Reshaping a minibinder against a Natrinema cupin

A proline near the C-terminus of this Natrinema cupin lies in a short strand, with acidic residues on either side. That tail, an exposed leucine-alanine-tyrosine loop and a pair of histidines form much of the site facing our three-helix minibinder. Every structure here is modeled, and every binding outcome is a prediction rather than a measurement.

Target sequence: MRYSVVDPGDLERVDERPCDLRRLSDAAGMENVAINRFDAEPGEQLPLAYHSHETQEEVFVVLSGTLHVETPDEEFTVPQGSLFAVEPGAPQRAYNPDDADDSVSVIAVGAPAVDGDAVPYEPEE

Starting binder: MSLKERFLEKAFDLFLKAGLKGEKAVRAALKEIRRMAERLKDPKEREEFKRELREFQGKQIEQ

Co-folded model of the target and the binder:
């Protein structure tokens, strides 16, 4: 495969996810990067759980709406057109809050593409 | 099926179902799963349980 165009609208939503996830890089046959489209309604989170990646760098590019990210240090708000970057080992939970006015659309990019790299994070109570 | 294998099957199901409900449910599920691991008296089985659980969770959380 030399070239491809992947339209998220041509893909089926991944089953049993807390928001709408479409796996773009898989559909494109990419092996070195993971690229996913997330669309979260108010109250939905992007990951299945609050977590960190052991080796993967991850970025979220906000296409529309405002992304909220919980971390152990602080809450971040990421507006449309901005990028949020996460180093390996840093815990985070990206979400759209219950009181949001709109859905949030995000492209998430992870490199290297690794299977099973996420580790659940349990915050102190 | 061994005790470890039965515990893993229950832990996988509990984790997945909790993830659909929200982060509070996930935290409760992780605490219960940790207690399952502690009930495995054989240290080797307990280490295997934790390792296999980590691999499952890592694949399921994937963004």
């Amino acid at each position: 495969m030399r070239y491809s165009v992947v339209d998220p609208g041509d893909l089926e939503r991944v089953d049993e996810r807390p928001c709408d996830l479409r796996r773009l890089s898989d559909a494109a046959g990419m092996e070195n990067v993971a690229i996913n489209r997330f669309d979260a309604e108010p109250g939905e989170q992007l990951p299945l759980a609050y977590h960190s990646h052991e080796t993967q760098e991850e970025v979220f590019v906000v296409l529309s709406g405002t992304l909220h990210v919980e971390t152990p240090d602080e809450e971040f708000t990421v507006p449309q057109g901005s990028l949020f970057a996460v180093e390996p080992g840093a815990p985070q939970r990206a979400y759209n809050p219950d009181d949001a006015d709109d859905s949030v659309s995000v492209i998430a990019v992870g490199a290297p593409a690794v299977d099973g790299d996420a580790v659940p994070y349990e915050p102190e109570e | 099926m061994s005790l470890k294998e039965r515990f893993l099957e229950k832990a996988f199901d509990l984790f997945l179902k909790a993830g659909l409900k929200g982060e509070k449910a996930v935290r409760a599920a992780l605490k219960e799963i940790r207690r399952m691991a502690e009930r495995l008296k054989d240290p080797k089985e307990r280490e295997e349980f934790k390792r296999e659980l980590r691999e499952f969770q890592g694949k399921q959380i994937e963004q």

Swaps always refer to the binder. Each variant is built on, and compared with, the best design so far, called the working design.

Variant 1. With Q57F+G58N, predicted binding drops sharply, and no reliable pose emerges. In helix 3, Q57 rests on target P120, while G58 just grazes target G116, D117 and A118. Both replacements are larger and may crowd the tail, but their effects cannot be separated.

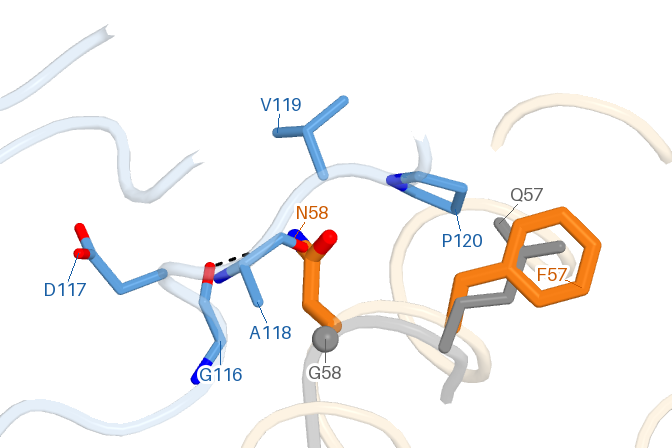
Q57F+G58N near target G116 to P120, with old side chains gray, new ones orange and target residues blue. Throughout, dashed lines are the polar contacts of just the one model drawn; the text follows the consensus of the predictions, so the two can differ.

Variant 2. The binder bearing E23L+E55D is predicted to engage the target far less tightly, with no dependable placement. E23, in helix 2, hydrogen-bonds to the backbone of target Y50 and packs against Y50 and R93. Leucine cannot make that side-chain bond. Since E55 has no lasting target contact, E23L is the likelier cause.

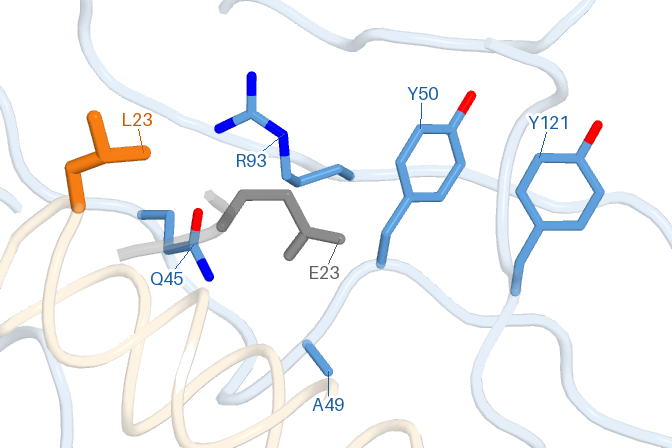
E23L laid onto the earlier pose, near target A49, Y50 and R93.

Variant 3. According to the prediction, G58H+K59R makes the binder much worse at holding the target, and its position becomes uncertain. K59 lies against target D115 and G116 and forms a salt bridge with D115. Arginine keeps the charge, so suspicion leans toward the ring replacing G58.

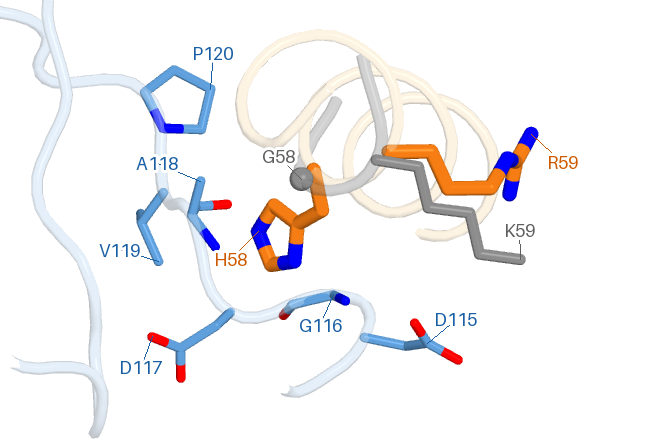
G58H+K59R beside target D115, G116, D117 and A118.

Variant 4. Upon R34P+Q63H, the complex is expected to form far less readily, and no convincing arrangement is found. R34 pairs with target E122, while the terminal Q63 hydrogen-bonds to target N36 and H51 and packs on F38 and P47. Proline removes the charge and could disrupt helix 2, though the histidine may also contribute.

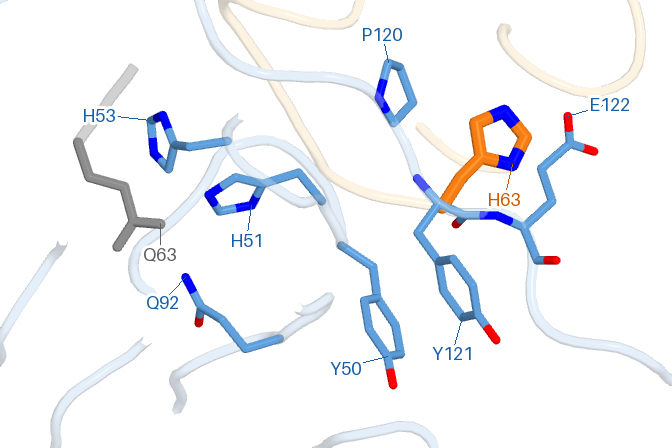
Q63H laid onto the earlier pose, near target Y50, H51 and H53.

Variant 5. Introduced into the working design, V26A+I61V produces a large predicted loss in binding, without a trustworthy pose. V26 only brushes target L48 and A49, but I61 nestles among target A49, H51, A118 and P120, bridging loop and tail. Both swaps trim nonpolar bulk, which may leave this junction underfilled.

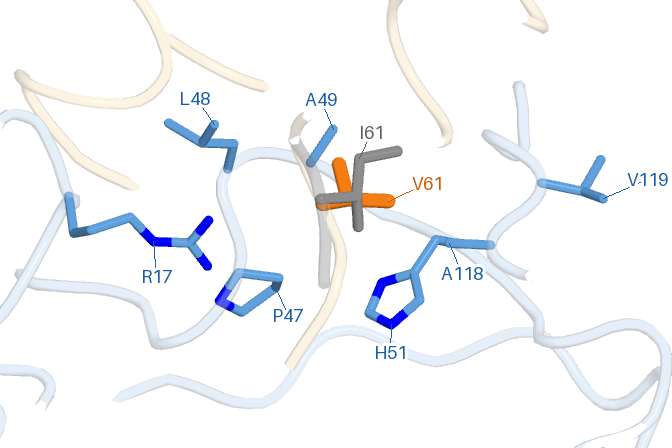
I61V among target A49, H51 and A118.

Variant 6. E55Q+Q63F is likely detrimental to binding relative to the working design. Q55 skims target G116. F63 packs on target N36, F38, H53, E58 and A108 and makes a backbone hydrogen bond to target R23, but the glutamine's bonds to N36 and H51 are gone. The new packing may not repay those polar contacts. The starting binder remains the working design.

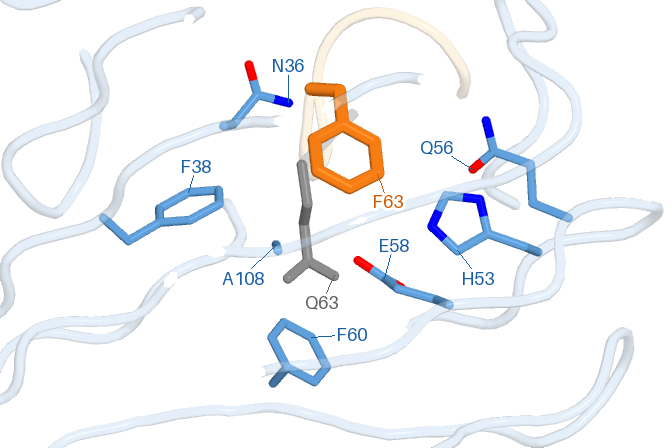
Q63F near target N36, F38, H53, E58 and A108.

Variant 7. With L16I+E62S, predicted binding goes up. In helix 1, L16 hardly reaches target L48, whereas I16 packs on target E16. E62 sits unfavorably near the like-charged target D115, whereas S62 packs on target H51 and hydrogen-bonds to H53. Relief of repulsion plausibly helps, though neither swap is tested alone. Both are carried forward, despite binder R54 losing its salt bridge to target E54 and its packing on V119.

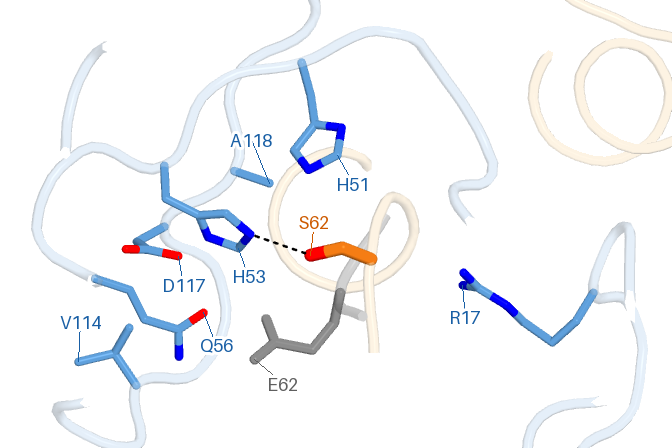
E62S near target H51, H53, D117 and A118.

Variant 8. The binder bearing I16Y+Q63Y is predicted to engage the target far less tightly, and cannot be placed with confidence. Beforehand, I16 touches target E16, and the backbone of Q63 now bonds to target R23. Either large ring could be difficult to accommodate.

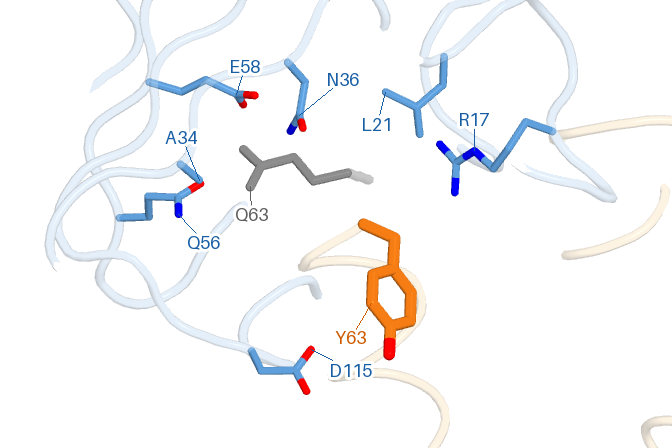
Q63Y laid onto the earlier pose, near target R17, L21 and N36.

Variant 9. According to the prediction, L30Y makes the binder better at holding the target. Both side chains pack from helix 2 against target E122, but tyrosine's flat ring may cover it better. Elsewhere, E23 gains a backbone hydrogen bond to target Q45, and R27 a salt bridge to target E70. K59 loses its packing on target D115, and I61 a backbone bond to target R17, so the benefit may involve a shift across the interface. Y30 joins the working design.

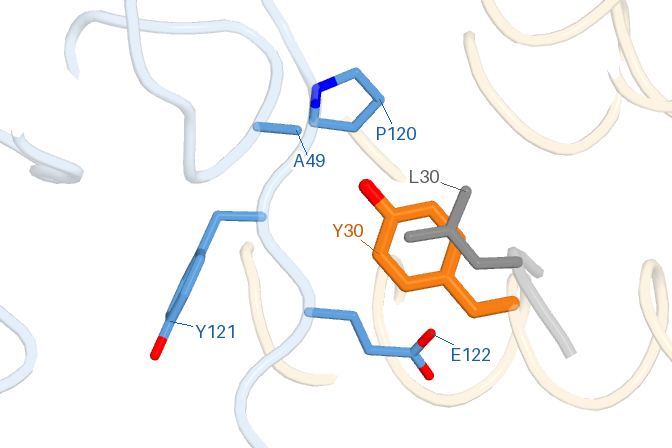
L30Y beside target P120, Y121 and E122.

Variant 10. Upon L20D, the complex is expected to form much less readily, with no credible pose. L20, in helix 1, lies against target E16 and R17. Although these residues are charged, their side chains have nonpolar stems that leucine can cover. Aspartate probably sacrifices that packing while bringing negative charge toward E16.

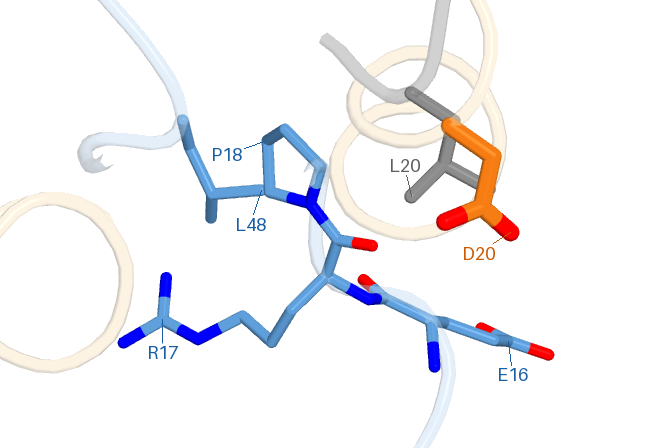
L20D beside target E16, R17 and P18.

Variant 11. Introduced into the working design, R54L+Q57M produces a predicted gain in binding. R54 by now only grazes target V119 and P120. L54 packs on P120, and M57 keeps the glutamine's contact with it. Two nonpolar side chains plausibly suit the proline ring better than two polar ones, though the credit belongs to the pair. E23 loses its bond to target Q45, and both swaps are kept.

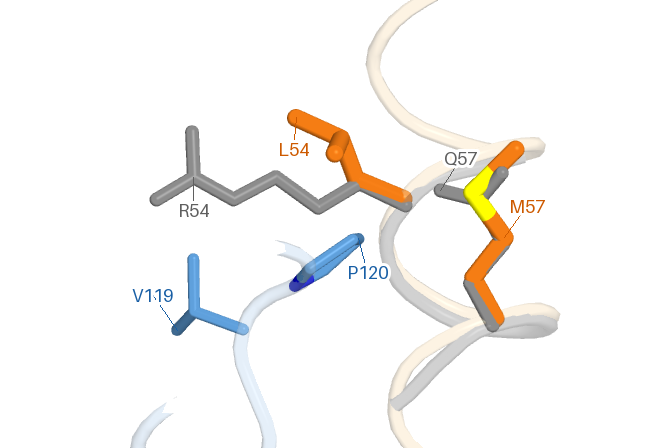
R54L+Q57M next to target V119 and P120.

Variant 12. S62G is likely very detrimental to binding. In the current working design, S62 hydrogen-bonds to the backbone of target D117 and A118. Glycine merely brushes target H53 and A118, and R27's salt bridge to target E70 also disappears. The serine hydroxyl appears to be an anchor, and glycine may additionally loosen the end of helix 3.

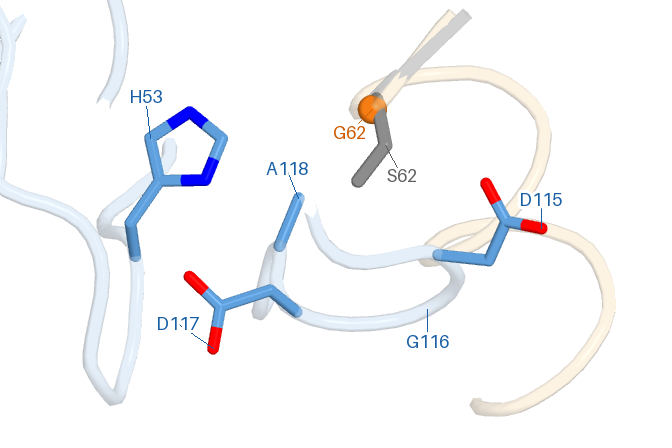
S62G near target H53, D117 and A118.

Variant 13. With Y30R, predicted binding falls steeply. Arginine looks a natural partner for target E122, yet it only packs there, as tyrosine does, and forms no salt bridge. R27 also loses its packing on target P123. The ring's shape seems to matter more here than an opposite charge.

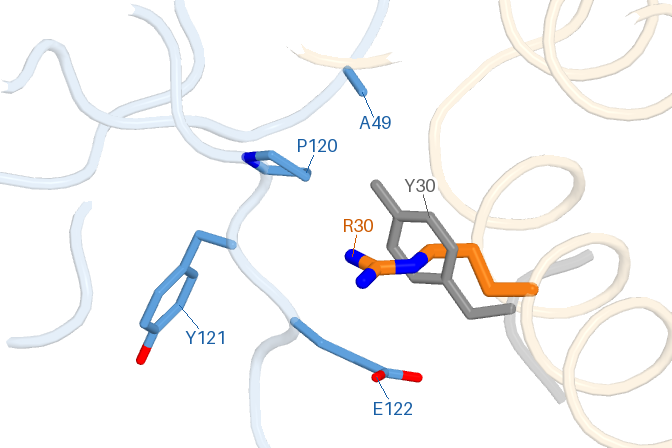
Y30R beside target P120, Y121 and E122.

Variant 14. The binder bearing R27V+Y30K is predicted to engage the target far less tightly, and its pose is unresolved. R27 pairs with target E70 and packs on P123, albeit near the like-charged R93. Valine offers neither that reach nor that charge, while lysine again removes the ring at position 30. Either could explain the loss.

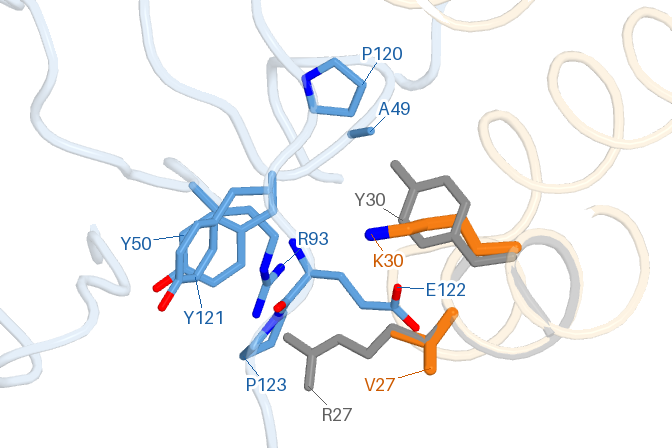
R27V+Y30K laid onto the earlier pose, near target R93, E122 and P123.

Variant 15. According to the prediction, G19V+G58T makes the binder worse at holding the target. Both glycines make only glancing contact, whereas V19 packs on target L48 and T58 on target G116. I61 and S62 gain packing too, but F15 leaves target A49, and L20 and Q60 lose their contacts with target R17. The added bulk may nudge the binder off established contacts.

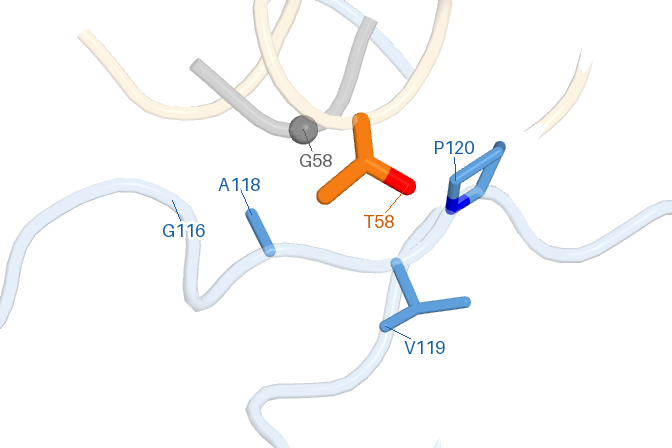
G58T near target G116, A118 and P120.

Variant 16. Upon G58Q, the complex is expected to form less readily. Glutamine packs on target G116 and A118, which glycine only skims, and hydrogen-bonds to their backbone. These contacts look favorable and do not explain the decline. Still, every variant replacing G58 fares worse, suggesting that a side chain here carries a cost.

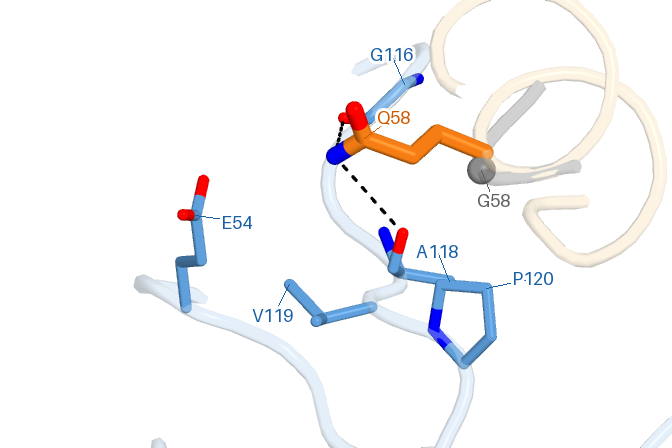
G58Q beside target G116, A118 and V119.

Variant 17. Introduced into the working design, R35E+M57I produces essentially no net change in predicted binding. Neither residue at position 35 has a lasting target contact, and I57 packs on target P120 just as M57 does. Both positions seem to have some latitude, and the working design stays as it is.

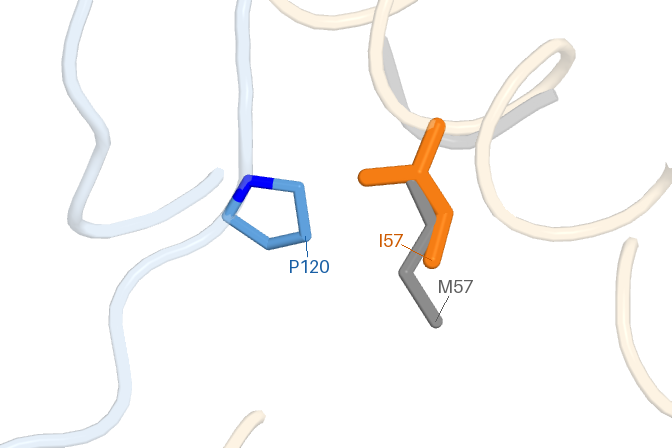
M57I against target P120.

The best design overall is variant 11, which carries L16I+L30Y+R54L+Q57M+E62S. It is predicted to bind far better than the starting binder, and its interface is modeled with confidence.

Final binder: MSLKERFLEKAFDLFIKAGLKGEKAVRAAYKEIRRMAERLKDPKEREEFKRELLEFMGKQISQ

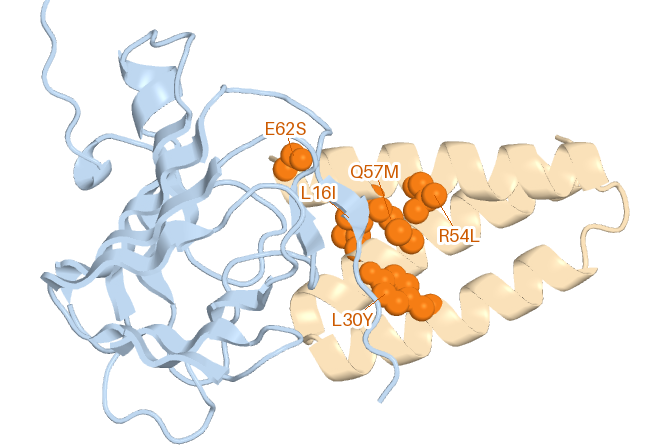
The final complex, with the target pale blue, the binder pale orange and side chains that differ from the start as orange spheres.

The predictions favor a binder that surrounds target P120 with nonpolar side chains: leucine at 54, methionine or isoleucine at 57, and I61 reaching across to target A49 and H51. In helix 1, they favor F15 against target L48 and A49, I16 against target E16, and L20 against target E16 and R17. Tyrosine at 30 is the preferred cover for target E122.

The favored polar contacts are S62 to the backbone of target D117 and A118, E23 to the backbone of target Y50, R27 to target E70, and R34 to target E122. Single swaps support the roles of L20, Y30 and S62, while the rest depend on paired swaps or modeled contacts alone.

The predictions argue against aspartate at 20, positive charge at 30, glycine at 62 and added bulk at 58. More tentatively, they discourage acid at 62, rings at 63, a smaller residue at 61 and proline in helix 2.